The target is 3-dehydroquinate dehydratase from Trichlorobacter lovleyi. The site is an exposed β-strand flanked by loops and helices, and the binder is a 90-residue minibinder. All structures and binding effects described here are computed predictions, not measurements.

Target sequence: MRILVLHGPNLNLLGKREPEIYGTLSLDDINGALEALGAEFESDLGFFQSNSEGALVDAIQQAPENYDGILINPAAYTHTSVALRDALAAIGLPFVEVHLSNIHRREEFRHHSYLAPLALGQICGFGLDSYLLGLRALFNHIKN

Starting binder sequence: SSSADELAENGAEHFLILVYDDDDDTIEVVAIDVKEDGDGRPVGIPEEFVIDASKLSASELERLFDFVVNFLSNGPNEEELDFVRRLAAR

Predicted starting complex, target first:
């Protein structure tokens, strides 16, 4: 099976600035850990990061040609992007939404992810493990 | 809740939110199963858990993660839910 991993805006800066409370990991470290987990399940992963909402929409639209599911950290677009939501709804691939940090804490009354109501679920605040858990869930969902 | 109803209207069969809060050292789980009411309408049935992570052994945390993965992929399992209920009851 084939999973596309999408990283939203600014996630390319992980590990390139002062250490953050929730992540000294680089994006390459995250992708490497995901790739190692994918190898255990004999699955191929694609990786794409962009700061551009339009580029993320295009990647989602193209995903069905080469992928069976999506693991997405939408970053700031979580709370604003009808465009990402509509793209995910249109292609109908299963997806899991993940976040390194606890987004619900920083935005006290914003339970709103535009993506979450269409996802299998949302995993926040576990750092790298948020991604790994989401990927495991996608493998099991698609295999069934 | 209104979130559970939105998921049901979108055709979801089950849904889970897992959140770690490092301020309290707590794990919050919101597990939603979608069922039909007596009129055949979809209804989201939420169950919420707040777990004190400081009270978990490594094996208990691993089993909690296995529950999350299984729920996201396959939906509810009563034995696993009973385990999570016991963690939240501590």
């Amino acid at each position: 099976m084939r999973i596309l991993v999408l990283h939203g805006p600014n996630l390319n800066l992980l590990g390139k600035r002062e250490p953050e409370i929730y992540g000294t990991l680089s994006l390459d470290d995250i992708n490497g850990a995901l790739e190692a987990l994918g190898a255990e399940f004999e699955s191929d992963l694609g990786f794409f990061q962009s700061n551009s909402e339009g580029a993320l929409v295009d990647a989602i639209q193209q995903a069905p040609e080469n992928y069976d599911g999506i693991l997405i950290n939408p970053a700031a677009y979580t709370h604003t992007s009808v465009a990402l939501r509509d793209a995910l709804a249109a292609i109908g691939l299963p997806f899991v939404e993940v976040h390194l940090s606890n987004i619900h804490r920083r935005e006290e009354f914003r339970h709103h992810s535009y993506l979450a109501p269409l996802a299998l679920g949302q995993i926040c605040g576990f750092g790298l493990d948020s991604y790994l858990l989401g990927l495991r869930a996608l493998f099991n969902h698609i295999k069934n | 809740s209104s979130s559970a109803d939105e998921l049901a209207e979108n055709g979801a069969e089950h849904f889970l939110i897992l959140v770690y809060d490092d301020d309290d050292d707590t794990i919050e789980v919101v597990a939603i199963d979608v069922k039909e009411d007596g009129d055949g309408r979809p209804v989201g049935i939420p169950e919420e858990f707040v777990i004190d992570a400081s009270k978990l052994s490594a094996s208990e945390l691993e089993r909690l993660f296995d529950f999350v993965v299984n729920f996201l992929s396959n939906g509810p399992n009563e034995e696993e839910l009973d385990f999570v209920r016991r963690l939240a009851a501590r």

In the starting model, the binder's first strand pairs with the target strand at Gln122 and Cys124. Its first helix rests on target Pro117 and Leu118, its second follows the target surface from Leu133 to Asn144, and an acidic loop faces target Arg105. Substitutions are always in the binder, and all residues numbered above 90 belong to the target.

The first candidate is Tyr20Arg + Asp24Glu + Leu72Ile + Ser73Ala. On the strand, Tyr20 pairs with target Cys124 and lies against Gly125 and Phe126, while loop residue Asp24 forms a salt bridge with Arg105. In the second helix, Leu72 touches Leu120, Gly121 and Ala137, and Ser73 touches Asn140 and His141. The predicted effect is stronger binding, and this becomes the working design, on which candidates are built and judged until a better one replaces it. Arg20 keeps the tyrosine's contacts and Glu24 has no steady partner here, but Ile72 also reaches Ile123 and the Ala73 backbone hydrogen-bonds to His141. A better-seated helix may explain the gain, though no substitution is isolated.

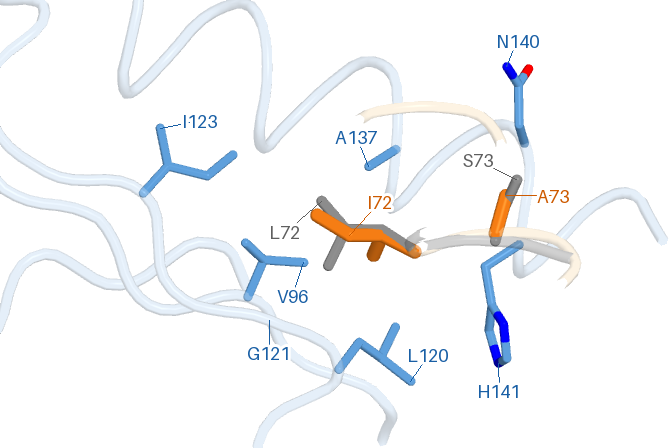
Leu72Ile and Ser73Ala, with old side chains in gray and new ones in orange, beside target residues in blue, including Ile123, Ala137 and His141. The close-ups each come from a single predicted structure, whose polar contacts are dashed; the description keeps to bonds found in a majority of the models.

His14Tyr + Arg20Leu alters two strand residues: His14 grazes target Leu120, and Arg20 lies over Gly125 and Phe126. This variant is predicted to bind less tightly than the working design and is set aside. Tyr14 only brushes Leu120 and His141, and Leu20 preserves the pairing and packing. Elsewhere, contacts with Phe109 and Arg110 appear while binder Asn10 loses its hydrogen bond to Pro117, a mixed picture that offers no clear cause.

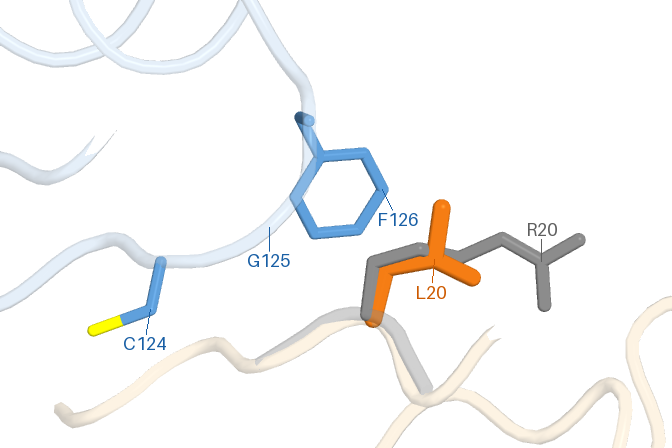
Arg20Leu beside target Cys124, Gly125 and Phe126.

In Leu7Val + Asp23Glu, the outgoing first-helix leucine rests on target Pro117, and the loop aspartate has no stable contact in the working design. Predicted target engagement improves slightly, and both substitutions are carried forward. Val7 hardly reaches Pro117, but Glu23 forms a salt bridge with Arg105. The longer acidic side chain probably reaches the arginine more easily, although the two effects are not separated.

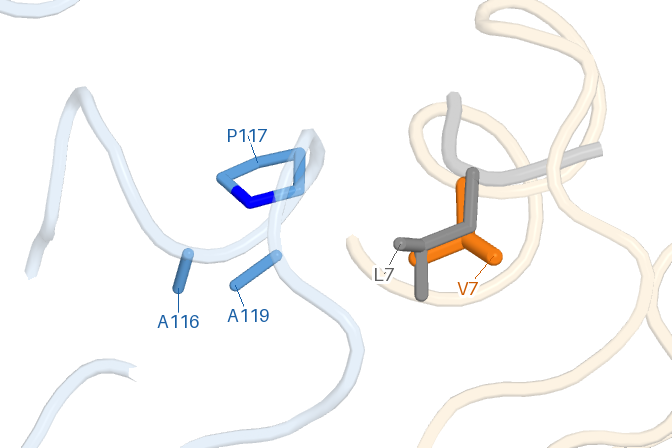
Leu7Val near target Ala116, Pro117 and Ala119.

Ala73Asn replaces the small second-helix residue that sits against target Asn140 and His141. Binding is expected to weaken, so alanine stays. Asn73 keeps both neighbours and hydrogen-bonds to the His141 backbone, but binder Ile72 loses Gly121 and Ile123. The larger polar side chain may shift the helix enough to loosen the adjacent nonpolar packing.

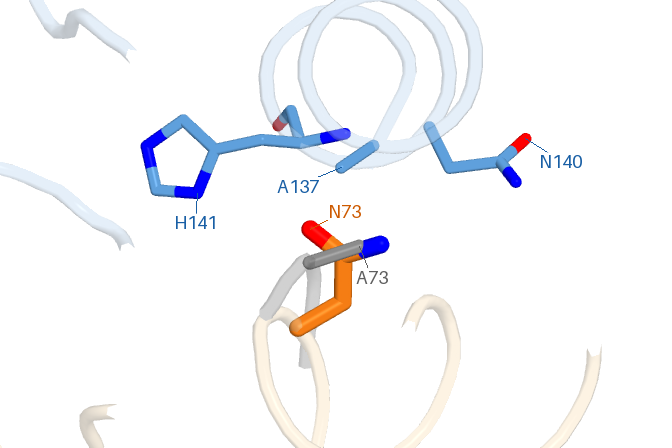
Ala73Asn against target Ala137, Asn140 and His141.

Leu16Asn changes a strand residue whose only steady target contact is backbone pairing with Gln122. The variant is predicted to bind far less tightly and is dropped. Asn16 pairs with both Leu120 and Gln122, yet binder Ile72 loses Gly121 and Ile123, and binder Val19 loses Asn102. One inference is that the leucine supports the binder's own core, holding strand and helix in position as a polar side chain cannot.

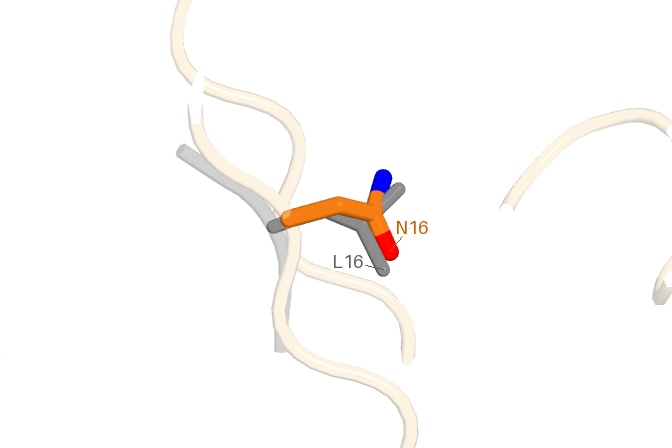
Leu16Asn, with no target residue close enough to be drawn.

Asn10Ser + Arg20Val + Asp66Gln + Val69Thr spans two helices and the strand. Asn10 hydrogen-bonds to target Pro117 and touches Leu118, Arg20 covers Gly125 and Phe126, Asp66 forms a salt bridge with Arg136, and Val69 meets Arg136 and Ala137. Modelled engagement falls sharply, and the working design stands. The Leu118 contact and the salt bridge disappear, Val20 keeps the existing contacts, and Thr69 adds Leu133. Binder Ala73 also loses its hydrogen bond to His141, so a disturbed second helix, now with a hydroxyl on its nonpolar face, may contribute.

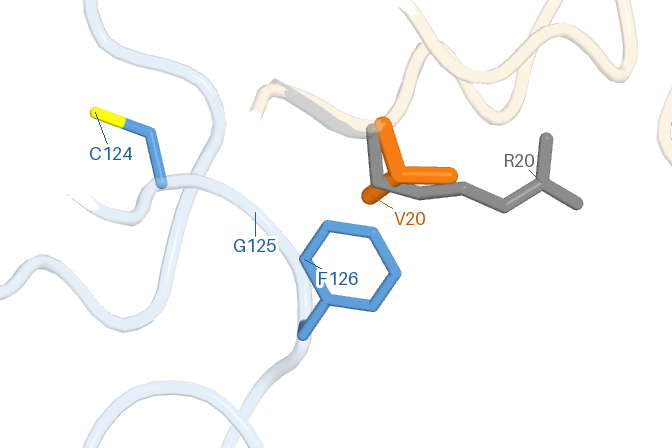
Arg20Val beside target Cys124, Gly125 and Phe126.

Val19Thr puts a hydroxyl on a strand residue that touches target Asn102 and His104. Predicted binding is neither stronger nor weaker, and valine is retained. Thr19 keeps Asn102 but loses His104, which suggests that a similar branched shape is sufficient beside these polar residues.

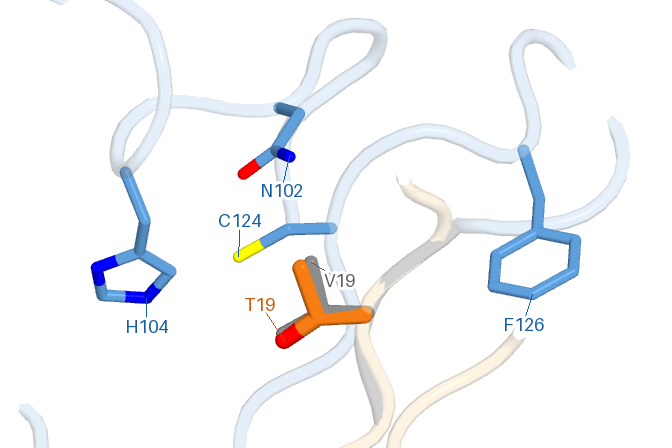
Val19Thr among target Asn102, His104, Cys124 and Phe126.

Leu18Ile falls in the middle of the strand, where Leu18 pairs with target Gln122 and Cys124 and lies against Ile123 and Phe126. This variant is expected to bind about as tightly as the working design and is not adopted. Ile18 reproduces all those contacts, as seems reasonable for a nonpolar side chain of equal size.

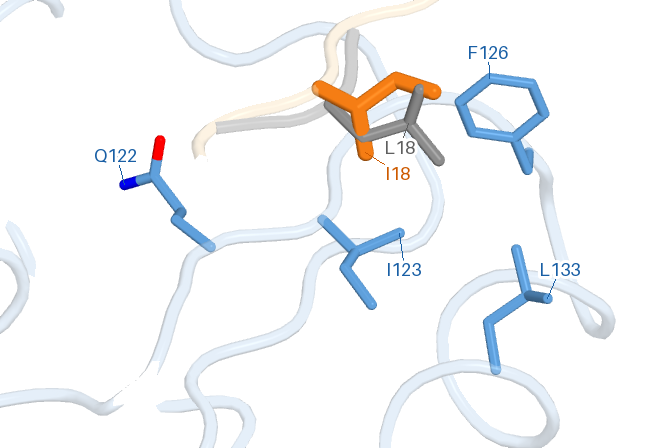
Leu18Ile near target Gln122, Ile123, Phe126 and Leu133.

Glu24Arg + Phe65Glu replaces a loop glutamate that by now forms a salt bridge with target Arg105, and a second-helix ring that touches Phe126 and Leu133. Computed engagement is comparable, and neither substitution is kept. Arg24 has no steady partner, while Glu65 retains Leu133 but sits near the like-charged Asp129. New contacts elsewhere with Phe109 and Arg110 may offset these apparently unfavorable changes.

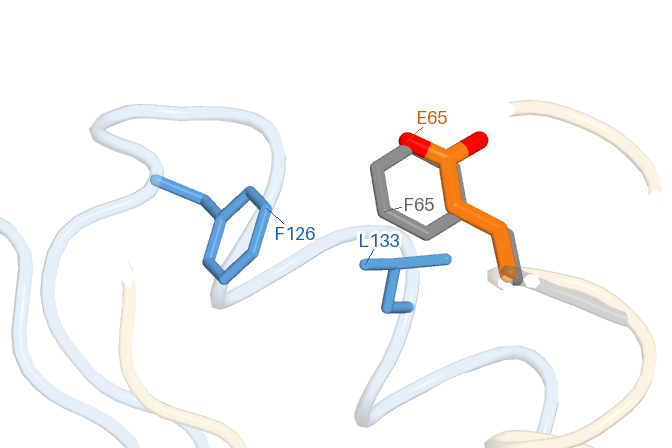
Phe65Glu beside target Phe126 and Leu133.

The next candidate is Leu18Tyr + Glu23Asp + Ile72Phe + Asn74Gln. Leu18 and Ile72 both touch target Ile123, Glu23 pairs with Arg105, and Asn74 hydrogen-bonds to Asn144. The predicted effect is much weaker binding, so the set is discarded. Asp23 keeps the salt bridge and both rings keep their predecessors' contacts, with Tyr18 adding Leu133. However, Gln74 only grazes Asn144, and binder Ala73 loses its bond to His141. The bulkier rings may crowd the interface and displace the helix end.

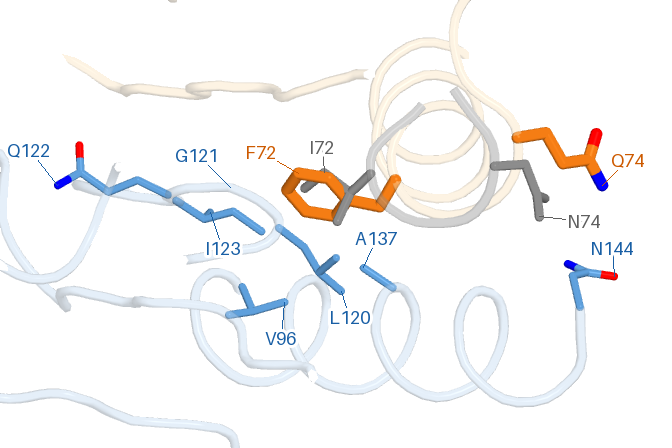
Ile72Phe and Asn74Gln with target Leu120, Ile123, Ala137 and Asn144.

In Asn10Ser + Arg20Tyr + Glu24Asp + Ala89Ser, Asn10 starts against target Pro117 and Leu118, Arg20 against Gly125 and Phe126, and Glu24 against Arg105; third-helix Ala89 has no stable target contact. The variant is predicted to bind about equally well and is not taken forward. Ser10 loses Leu118 but keeps the Pro117 hydrogen bond, Tyr20 loses a backbone bond to Asn102, Asp24 holds the salt bridge, and Ser89 remains uninvolved. The lost contacts appear to matter little here.

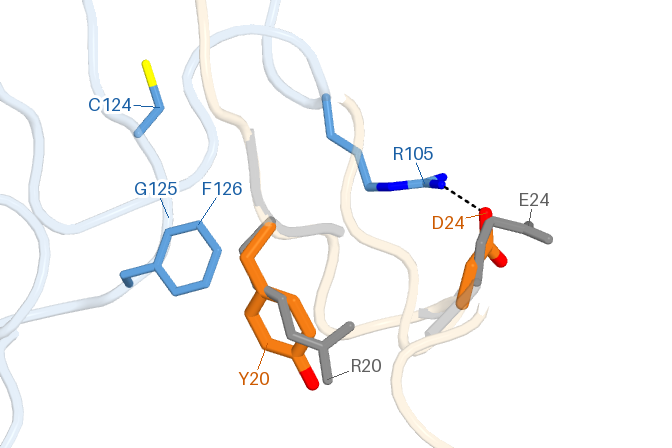
Arg20Tyr and Glu24Asp with target Arg105, Cys124, Gly125 and Phe126.

Arg20Met removes the charge from a residue that bonds through its backbone to target Asn102 and Cys124 and covers Gly125 and Phe126. Modelled engagement is essentially unchanged, and arginine stays. Met20 makes the same contacts, implying that this position does not depend on a positive charge.

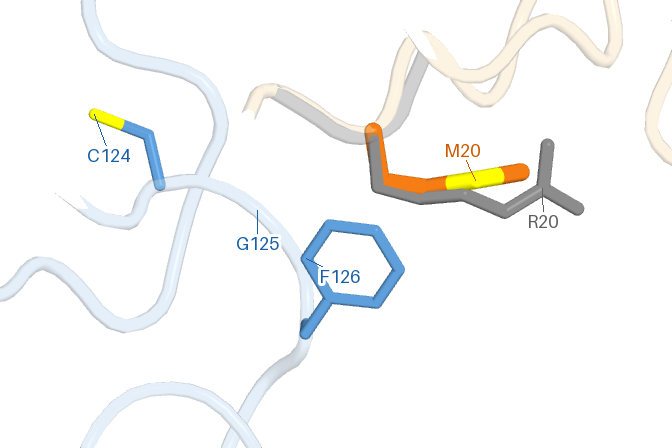
Arg20Met beside target Cys124, Gly125 and Phe126.

Val19Asn + Phe65Val changes the valine next to target Asn102 and His104 and the ring next to Phe126 and Leu133. Binding is expected to weaken, and the pair is rejected. Asn19 hydrogen-bonds to Asn102 and still touches His104, but Val65 loses Phe126 and scarcely reaches Leu133. Binder Asp66 also loses its salt bridge with Arg136. Reduced helix packing is a plausible cause, although asparagine's poorer fit to a strand could contribute.

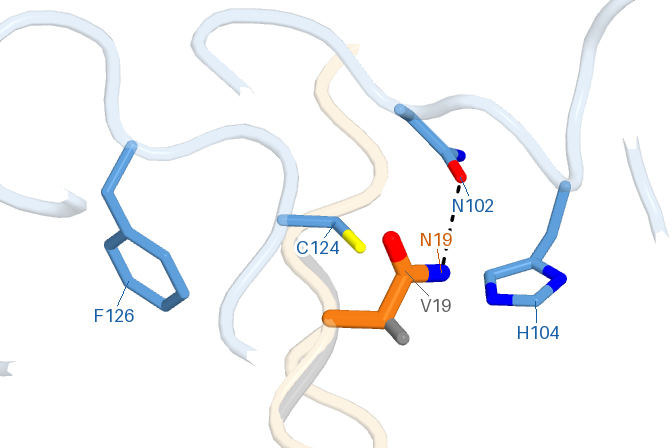
Val19Asn among target Asn102, His104, Cys124 and Phe126.

Asn10Pro + Leu16Ser + Ile72Phe + Asn74Thr replaces residues whose target partners include Pro117, Gln122, Ile123 and Asn144, respectively. This variant is predicted to bind far less tightly and is not retained. Pro10 and Thr74 lose their predecessors' hydrogen bonds and Phe72 loses Ile123, while Ser16 keeps the strand pairing. Despite new hydrogen bonds elsewhere, the result resembles that of Leu16Asn, so a polar residue at position 16 is one suspect and a proline in the first helix another.

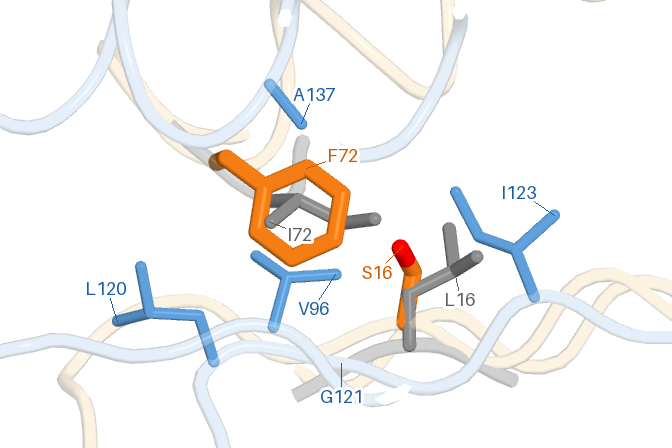
Ile72Phe and Leu16Ser with target Val96, Leu120, Ile123 and Ala137.

In Asn10Tyr + Val19Trp + Arg20Tyr + Ala73Ser, the outgoing Asn10 meets target Pro117 and Leu118, Val19 meets Asn102 and His104, Arg20 covers Gly125 and Phe126, and Ala73 meets Asn140 and His141. Predicted engagement is reduced, leaving the working design in place. Tyr10 trades the Pro117 hydrogen bond for one to target Arg85, Trp19 adds Cys124, and Tyr20 keeps the existing contacts. Ser73 bonds to the Ala137 backbone but loses His141, which may contribute, though the contacts do not settle the cause.

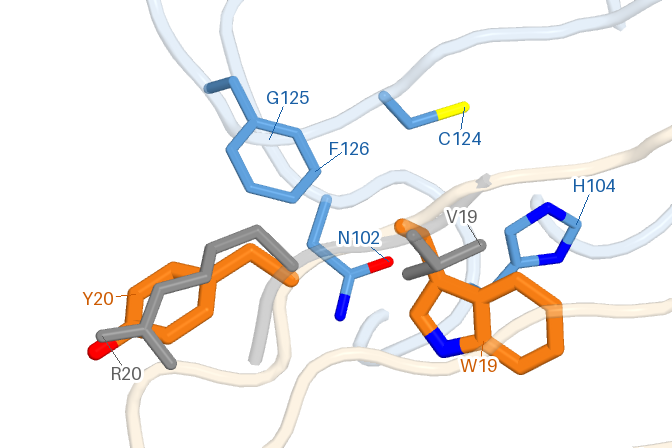
Arg20Tyr and Val19Trp with target Asn102, His104, Cys124 and Phe126.

Ile17Arg alters a strand residue that only brushes target Gln122. The predicted effect is slightly stronger binding, and the substitution joins the working design. Arg17 hydrogen-bonds to Gln122 and binder Leu16 gains backbone pairing with Leu120, although binder Val19 loses Asn102. A long hydrogen-bond donor probably suits the glutamine's amide better than isoleucine does.

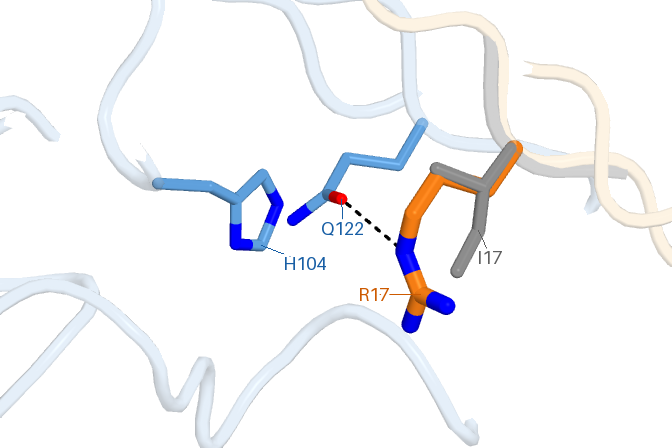
Ile17Arg beside target His104 and Gln122.

Val19Thr + Ile27Tyr + Ile72Arg + Ala73Leu follows. Val19 now touches target His104 and Cys124, second-strand Ile27 touches Phe126, Ile72 sits among Leu120, Gly121, Ile123 and Ala137, and Ala73 meets Asn140 and His141. The variant is expected to bind much less tightly and is discarded. Thr19 shifts to Asn102, Tyr27 keeps Phe126, and Leu73 extends to Asn144, but Arg72 touches only Leu120 and His141. A charge at this nonpolar patch is a likely liability, though it is not tested alone.

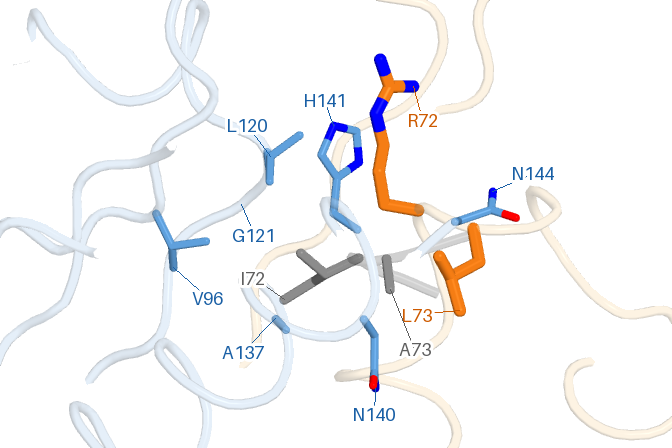
Ile72Arg and Ala73Leu with target Leu120, Ala137, His141 and Asn144.

His14Pro changes the strand residue that lightly touches target Leu120. Computed engagement is reduced, and histidine stays. Pro14 makes the same marginal contact, but the first helix rearranges its contacts and binder Glu24 loses its salt bridge with Arg105. Proline restricts the backbone and lacks an amide hydrogen, so the cost may come from distorting the binder.

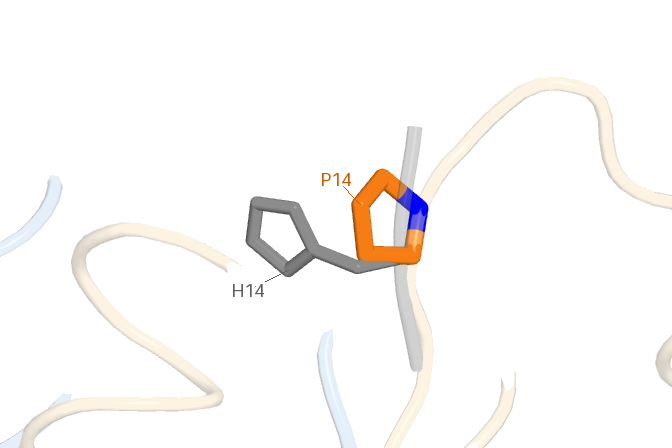
His14Pro, with no target residue near enough to appear.

In Arg17Met + Leu18Ala + Val19Thr + Phe65Ile, Arg17 initially bonds to target Gln122, Leu18 touches Ile123 and Phe126, Val19 touches His104 and Cys124, and Phe65 touches Phe126 and Leu133. Predicted binding is neither stronger nor weaker, and the set is not adopted. Ala18 loses Ile123 but keeps its backbone pairing, and Ile65 retains only Leu133. Met17 lies against His104 and Gln122, and Thr19 against Asn102 and His104, which may compensate together with a new salt bridge from binder Glu6 to target Arg85.

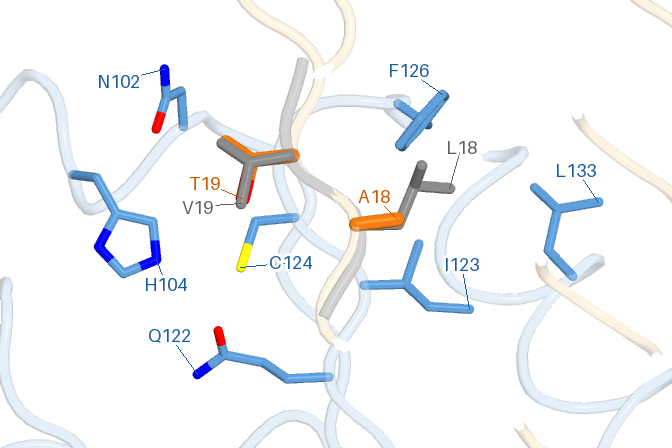
Leu18Ala and Val19Thr with target Asn102, His104, Ile123 and Phe126.

The best design overall carries Leu7Val + Ile17Arg + Tyr20Arg + Asp23Glu + Asp24Glu + Leu72Ile + Ser73Ala. Its predicted binding is far better than that of the starting binder, and its interface is modelled with confidence.

Final binder sequence: SSSADEVAENGAEHFLRLVRDDEEDTIEVVAIDVKEDGDGRPVGIPEEFVIDASKLSASELERLFDFVVNFIANGPNEEELDFVRRLAAR

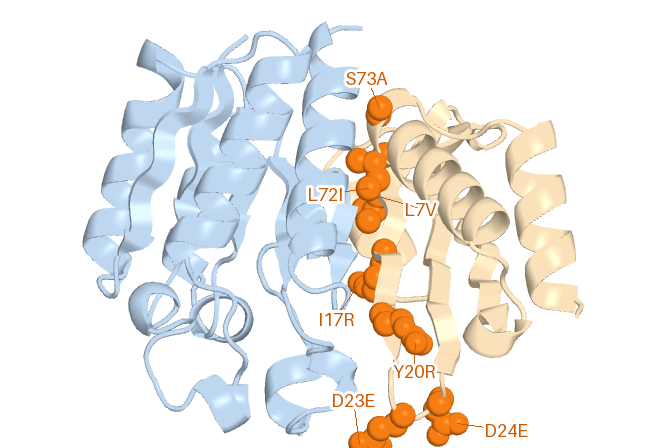
The whole final complex, with the target in pale blue, the binder in pale orange and the side chains that differ from the start as orange spheres.

The predictions favor a binder whose strand pairs with target Leu120, Gln122 and Cys124 through the backbone of positions 16, 18 and 20. They favor leucine at 16, probably for internal support, and slightly prefer arginine to isoleucine at 17. Other strand positions are more permissive: 18 accepts leucine or isoleucine, 19 valine or threonine, and 20 arginine or methionine. Binder Phe15, never varied, covers target Ala116 and Ala119 to Gly121. Acidic residues at 21 and 23 complement Arg105, while the acid at 24 appears dispensable.

On the second helix, the predictions favor compact nonpolar side chains: valine at 69, isoleucine at 72 reaching target Ile123, and alanine at 73 against His141. These are flanked by a residue at 65 long enough to meet Leu133 and an asparagine at 74 bonded to Asn144. Single substitutions argue against asparagine at 16 or 73 and proline at 14. Aromatic or charged residues at 72 also look unfavorable, although that evidence comes only from combined substitutions.